Designing a minibinder against an IS21 family transposase

The target was an IS21 family transposase from Bacillota, or possibly one domain of it: MIDIHEALEQEGFTLSYTTVRNKVNEISRKAKEAYIKGSYQPGNVCEFDWGEVKVVINGKQRTLQLAVFTSAYGNYRMAYLFTKKKTECFQEAHALFFDHIGGVYQTMVYDNMKVAVKKFVGHQKEPTEALLKLSLYYMFKFRFCNVQSGNEKGHVERSVEYIRRKAFAFRDRFETIEEANQYLLDLCMKLNRKPLKQQSNKTPEQLLKIEKDHLLPILPNFPKQWIF

The starting binder was an 81-residue helical protein: MKKEIIKKMIEKLKNADVDDIEGNKKFFKEILKEAIEVAPDLKEELEVIQKRFDKYDKNGNFDGEMFVLALLFFIKLLFKN

Backbone model:
Amino acid sequence: MIDIHEALEQEGFTLSYTTVRNKVNEISRKAKEAYIKGSYQPGNVCEFDWGEVKVVINGKQRTLQLAVFTSAYGNYRMAYLFTKKKTECFQEAHALFFDHIGGVYQTMVYDNMKVAVKKFVGHQKEPTEALLKLSLYYMFKFRFCNVQSGNEKGHVERSVEYIRRKAFAFRDRFETIEEANQYLLDLCMKLNRKPLKQQSNKTPEQLLKIEKDHLLPILPNFPKQWIF
Amino acid sequence: MKKEIIKKMIEKLKNADVDDIEGNKKFFKEILKEAIEVAPDLKEELEVIQKRFDKYDKNGNFDGEMFVLALLFFIKLLFKN
């Protein structure tokens, strides 16, 4: 076990985090100049949003972290609650979502959250190790939203605000965080079965069925500890 | 033998023109075929890599970023096994 890790380091394999980061930065620099507005294809883009929600757990008010995934094509949404805004929770949220839908979107979109963006280098954004590990494991590409850009679709749908209103304005008291997560799951599934006027009265669930032919396959026999 | 394939992929990763889409597709297909021949114990995992490539290609989304990500995953898979 230790010999394998030491052999890697001793041989000077160019698979270091620095090598990966440098190559990704070269690609990101080129891709950023070609920002194009357009319709989203099925299975292509999923947006990630992260925010806080206040709920009552076992009689005590808690501030929990809310992770929300939204399909750009069909507005399929799933959300998860965590106690901390940490790397492990960021990565676990992706694992939960991709297992739930049985596939992986080809591109994930993040805002300038600290769990996804380590720092700015000039006008470029450097991804965190956590995001790079997810991207490598699942083979999804990633993009960062520019919150100041008028060309981005940031303001029409804030997924965290939407879920906060639909789920927790109606009910905000639970005995356990697990109960709150189950409630949130059930609510998301209910919302995913509602016809939407902007989608010709199709449901997000119906459109996800179209997307599934375009999603990247999950690795059922590959150990998930690879991510972490 | 896996070591030779890993070295080929590392060299390509260092020297590749990410805008040479057709050359990068050709390299990926060839190296995947070689990997299946020398690592039949990883056939299922290698077939998933093939399917992921096919999904990107079918959607017209194969580009330099996908190529780099796929090679890095591929190298990690072969190195750990």

The site centred on the target's L136, Y137, M139 and K141 and its loop from D213 to F222, which faced the binder's helices 3 and 4. Binder helix 1 lay near target E11 and F13. All structures and rankings here were computed, and none was confirmed by experiment. Each step edited the binder and was compared with the reference, the best design up to that point.

The first edit was I75A, at a helix 4 residue with no steady target contact. The design ranked level with the reference and was not kept. Alanine made no steady contact either, so this side chain probably mattered little to the interface.

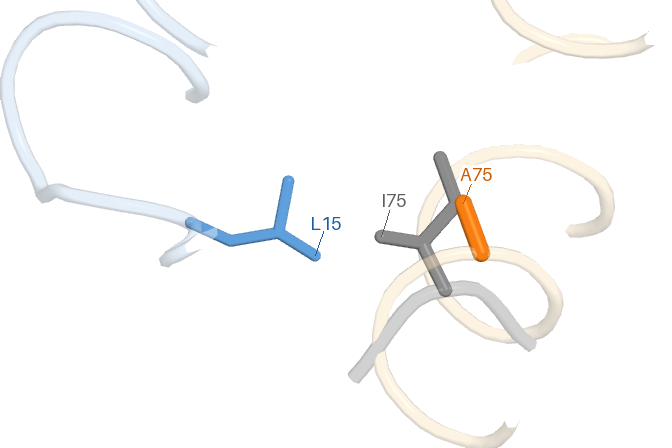
I75A near target L15, with the old side chain gray, the new one orange and the target blue. These views use one predicted model apiece and draw its polar contacts as dashes; the discussion ignores those that don't recur across predictions.

E44D shortened a helix 3 glutamate that hydrogen-bonded to target N221. The ranking held steady, and the reference stayed. Aspartate hardly reached N221, suggesting that the bond was dispensable.

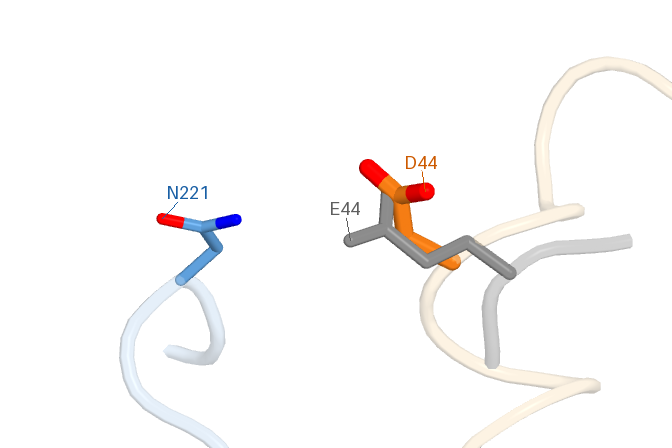
E44D beside target N221.

K55Y and F79Y came together. K55, in helix 3, bonded to the backbone of target D213 and lay against H214, while F79, in helix 4, rested on target L8 and F13. The pair ranked far lower and was dropped. The binder could not be placed reliably, so neither tyrosine could be singled out.

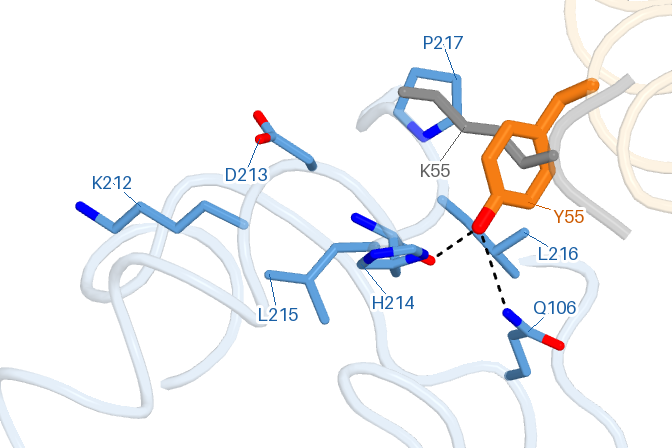
K55Y with target Q106 and the K212 to P217 loop.

Next came R52M with F73W. R52, in helix 3, hydrogen-bonded to the backbones of target Y137 and P217, and F73, in helix 4, nestled among target L136, Y137, M139, L219 and W226. This design ranked lower and was discarded. M52 touched only target M139, and W73 moved from L136 and Y137 toward P220 and F222. Methionine's inability to donate hydrogen bonds or tryptophan's bulk could have been responsible.

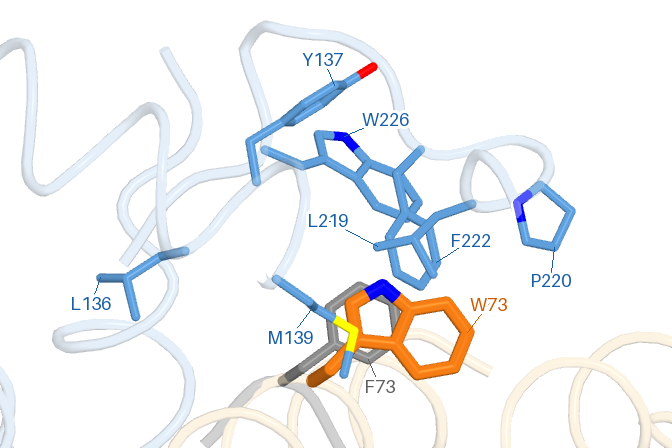
F73W among target L136, Y137, M139, L219, P220 and F222.

R52H and K55I replaced both helix 3 residues that bonded to target backbone at Y137, P217 and D213. A lower ranking left the reference in place. H52 kept the bond to P217 but not Y137, and I55 lay against target Q106 and L216 without bonding. Long side chains carrying hydrogen-bond donors may suit these backbone carbonyls better.

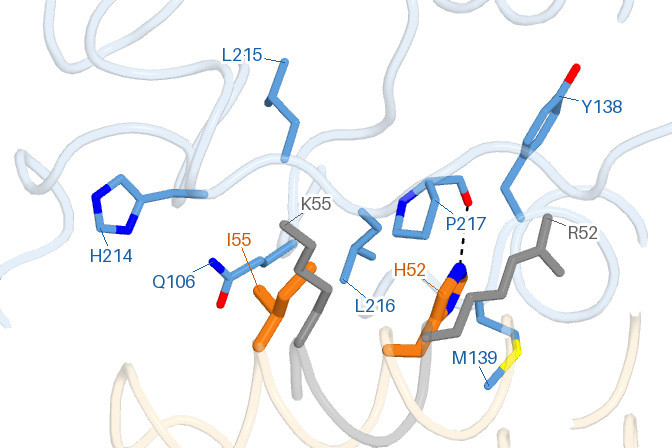
R52H and K55I near target Q106, M139, L216 and P217.

L13F changed a helix 1 leucine that grazed target K23, and K76I changed a helix 4 lysine lying on target W226. Together they ranked higher and became the reference. Binder F13 reached target L15, V20 and K23, while I76 met target I4 and I227. Both plausibly improved nonpolar packing, though their shares could not be separated.

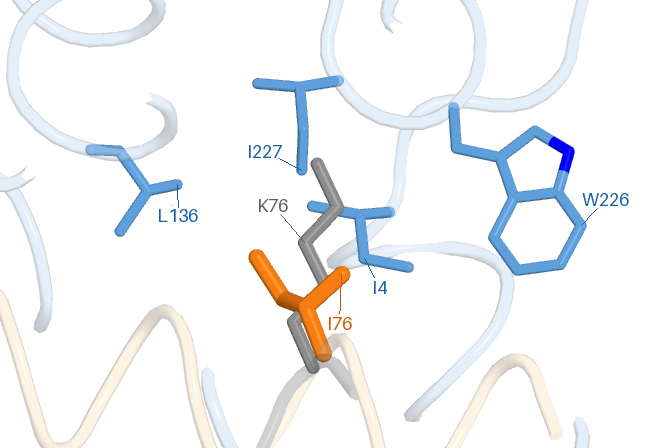
K76I with target I4, L136, W226 and I227.

The next step combined K3W, Y56N and F73I. K3, in helix 1, touched target F13. Y56, in helix 3, bonded to the backbones of target Q106 and M139, and F73 filled the patch around target L136 and L219. The combination ranked far lower and was set aside. No dependable binding arrangement emerged. Removing two interface rings may have been costly, but K3W could also have contributed.

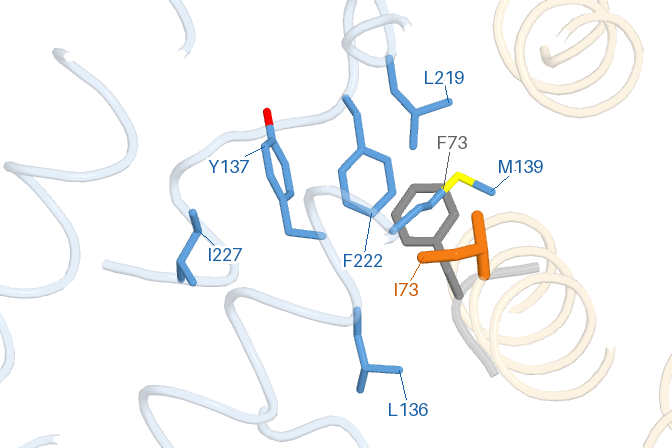
F73I among target L136, Y137, L219, F222 and I227.

E65Q neutralized a helix 4 glutamate that lay against target I27 and K141 and bonded to the F142 backbone. On its own it ranked higher, and it was carried forward. Glutamine kept the same partners, while binder Y56 and D63 gained contacts with target K141. An amide may be easier to bury beside I27 than a carboxylate, although the contacts did not settle the cause.

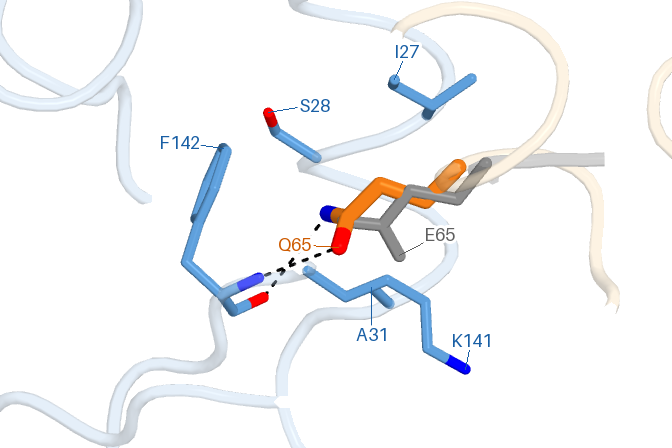
E65Q with target I27, K141 and F142.

Q65R then replaced that glutamine, alongside L72A at a helix 4 leucine touching target L136. The design ranked about the same and was not adopted. R65 retained target I27 and the F142 bond, whereas A72 made only faint contacts. Position 65 seemed to accept another long polar side chain, unless the two edits offset each other.

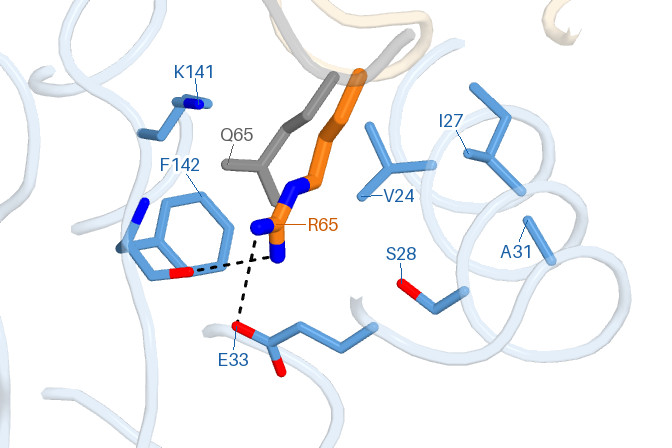
Q65R near target I27, K141 and F142.

E44K, Y56F and N59K all altered helix 3. E44 bonded to target N221, Y56 to the backbones of target Q106, M139 and K141, and N59 to target Q106 and H214. The trio ranked lower, so the reference stood. K44 had no lasting contact, F56 packed without hydrogen bonds, and K59 bonded to the backbone of target P42. The loss could have come from the missing bonds or the added positive charge.

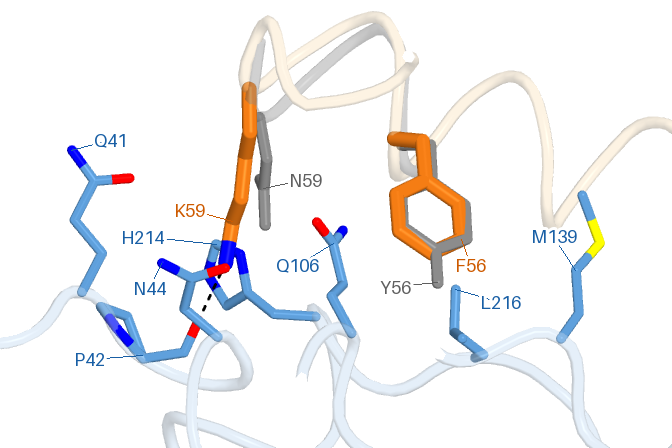
Y56F and N59K near target P42, Q106, M139, H214 and L216.

R52Y replaced only the arginine that bridged the backbones of target Y137 and P217. It ranked far lower and was rejected. Tyrosine still touched target M139, L216 and P217 and bonded to P217, but missed Y137. Arginine's charge and ability to bond in several directions probably suited this spot. Histidine had made the same contacts in a design that fell less, so contacts alone did not explain the size of the drop.

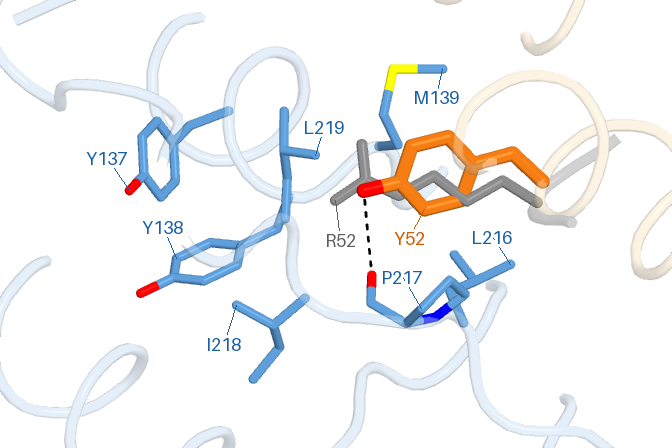
R52Y among target Y137, M139, L216 and P217.

K3M was paired with D63Q. K3 rested on target F13, and D63, in the loop before helix 4, formed a salt bridge with target K141. The result ranked far lower and was not retained. Its placement on the target was uncertain. Glutamine cannot form that salt bridge, a plausible cost, but the edit was never tested alone.

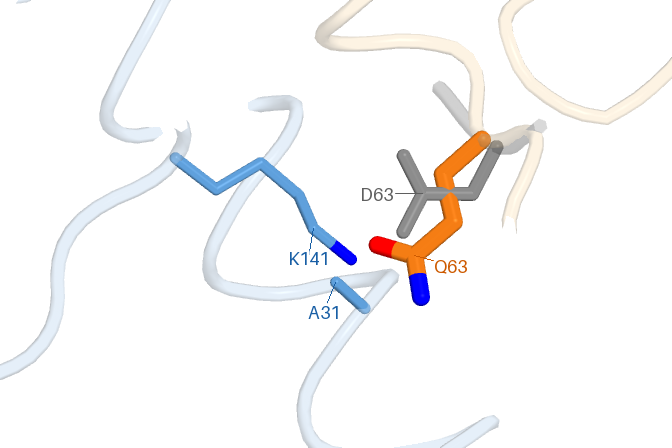
D63Q beside target A31 and K141.

K3M, at the lysine touching target F13, appeared again with Y56E, at the tyrosine lying against target Q106, K141 and L216. This pair ranked far below the reference and was dropped. M3 had no stable contact, and E56 kept only L216. A carboxylate may fit poorly among backbone carbonyls and a leucine, but K3M was an equally open suspect.

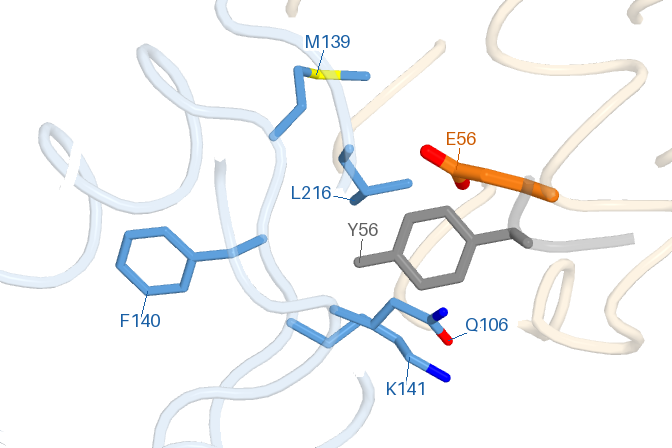
Y56E with target Q106, M139, K141 and L216.

K14E changed a helix 1 lysine that bonded to the backbone of target T14 and touched L15, while Y56I removed the tyrosine and its bonds to target backbone. The ranking barely moved, and neither edit was kept. E14 only brushed the target, and I56 packed against target M139 and L216. The tyrosine's hydrogen bonds therefore appeared unnecessary with isoleucine in its place.

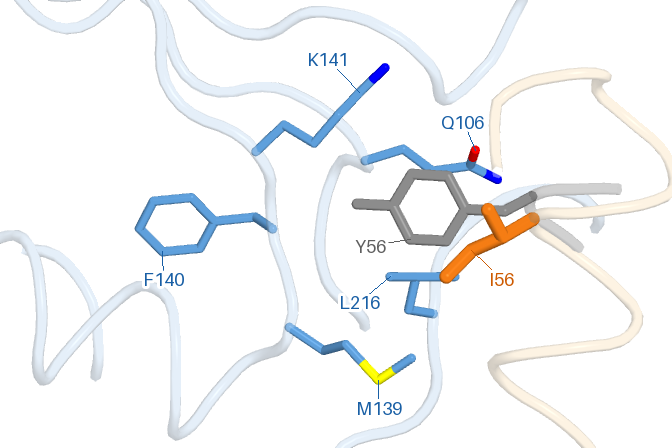
Y56I with target Q106, M139, K141 and L216.

Y56I, at that same tyrosine, was then joined by N59A and F79E. N59 bonded to target Q106 and H214, and F79 covered target A7, L8, E11 and F13. The design ranked higher and became the reference. I56 touched target L216, A59 skimmed Q106, and E79 touched E11. Binder N61 gained packing with target K141, and binder M66 with target F140. Trimming helix 3 may have let these neighbours settle closer, but no edit was isolated, and the contacts offered no reason to favor one glutamate beside another.

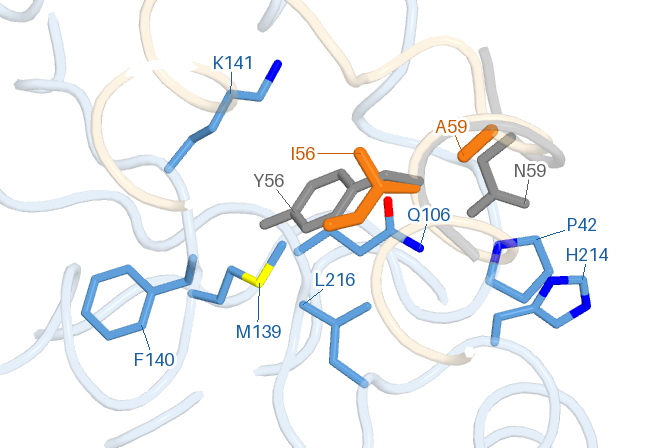
Y56I and N59A near target Q106, M139, H214 and L216.

I76L reshaped the side chain that now rested on target L8. It ranked on a par with the reference, which was retained. Leucine made only slight contact with target I227, so the exact nonpolar shape seemed unimportant here.

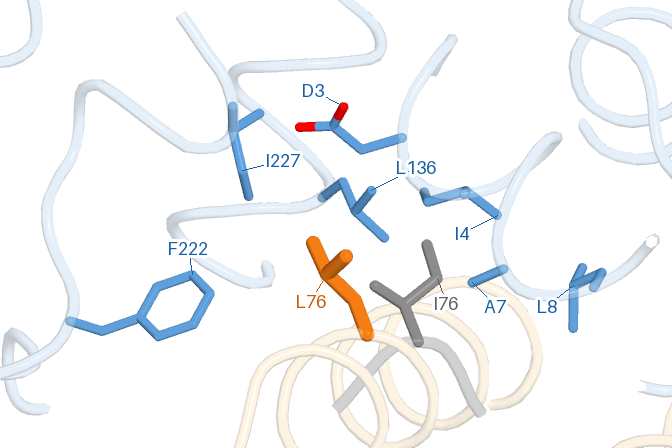
I76L near target I4, L8 and I227.

K14N and A70S changed a lysine touching target L15 and a helix 4 alanine touching target M139. The ranking was essentially unchanged, and both were left out. Each new side chain made only marginal contact. Binder R52 traded its bond to the backbone of target Y137 for one to M139, suggesting that its exact partner could vary.

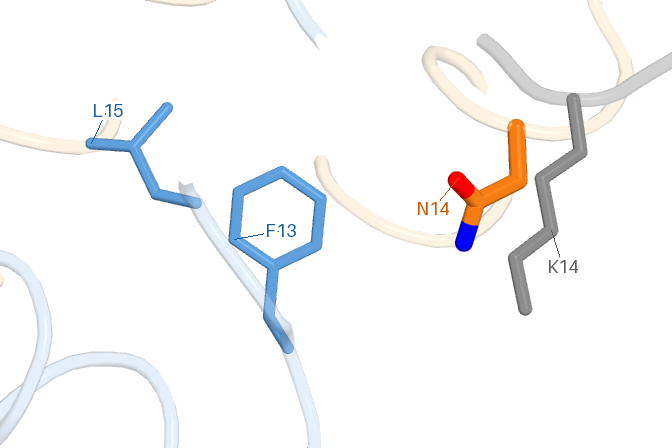
K14N near target F13 and L15.

K14N, again at the lysine on target L15, was combined with K51E and V68I. K51, in helix 3, scarcely reached target P217, and V68, in helix 4, lay against target K23 and I27. These ranked much like the reference and were not carried forward. N14 grazed target K23, E51 packed against P217, and I68 kept only K23. The small gains and losses may have balanced out.

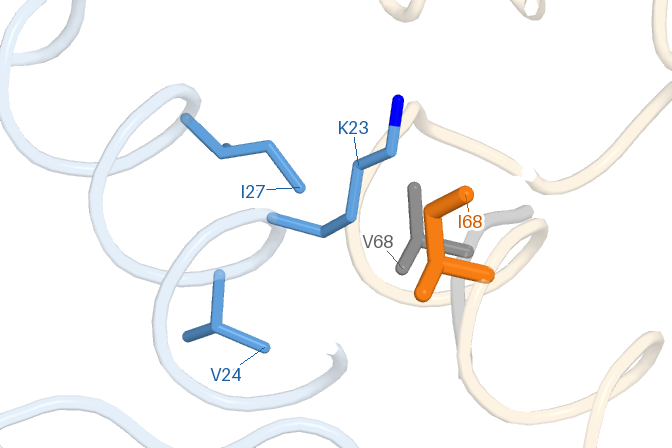
V68I with target K23, V24 and I27.

The best design carried L13F, K76I, E65Q, Y56I, N59A and F79E. It ranked far higher than the start, with a confidently predicted interface: MKKEIIKKMIEKFKNADVDDIEGNKKFFKEILKEAIEVAPDLKEELEVIQKRFDKIDKAGNFDGQMFVLALLFFIILLEKN

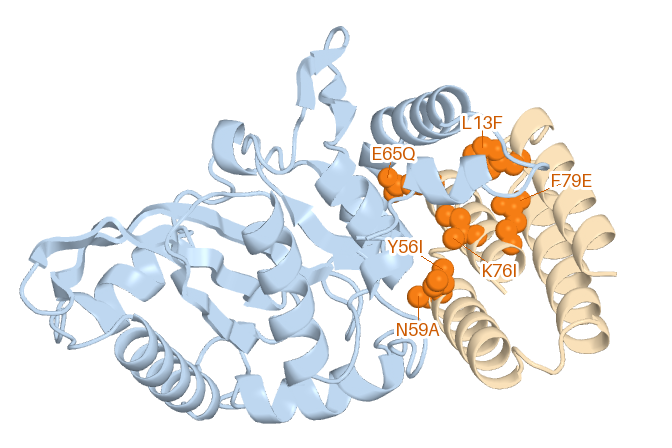
The final complex, with the target pale blue, the binder pale orange and side chains that differ from the start as orange spheres.

The predictions favored a binder that combined nonpolar packing with hydrogen bonds to this target's backbone. Arginine at binder position 52 had the clearest support, bridging target Y137 and P217, and every design that replaced it ranked lower. Glutamine was preferred to glutamate at position 65, beside target I27 and F142. Binder K55, bonded to the target's D213 loop, D63, paired with target K141, and F73, packed among target L136, Y137 and L219, also looked worth keeping, although they were changed only in combinations.

The favored designs also placed phenylalanine at binder position 13 against target L15 and V20, an aliphatic residue at 76 near target L8, and isoleucine at 56 against target L216, accompanied by A59 and E79. Binder positions 14 and 75 seemed tolerant. The predictions argued most directly against tyrosine at 52. With less certainty, they also argued against asparagine or glutamate at 56 and against replacing binder K3, since every design with those edits ranked far lower.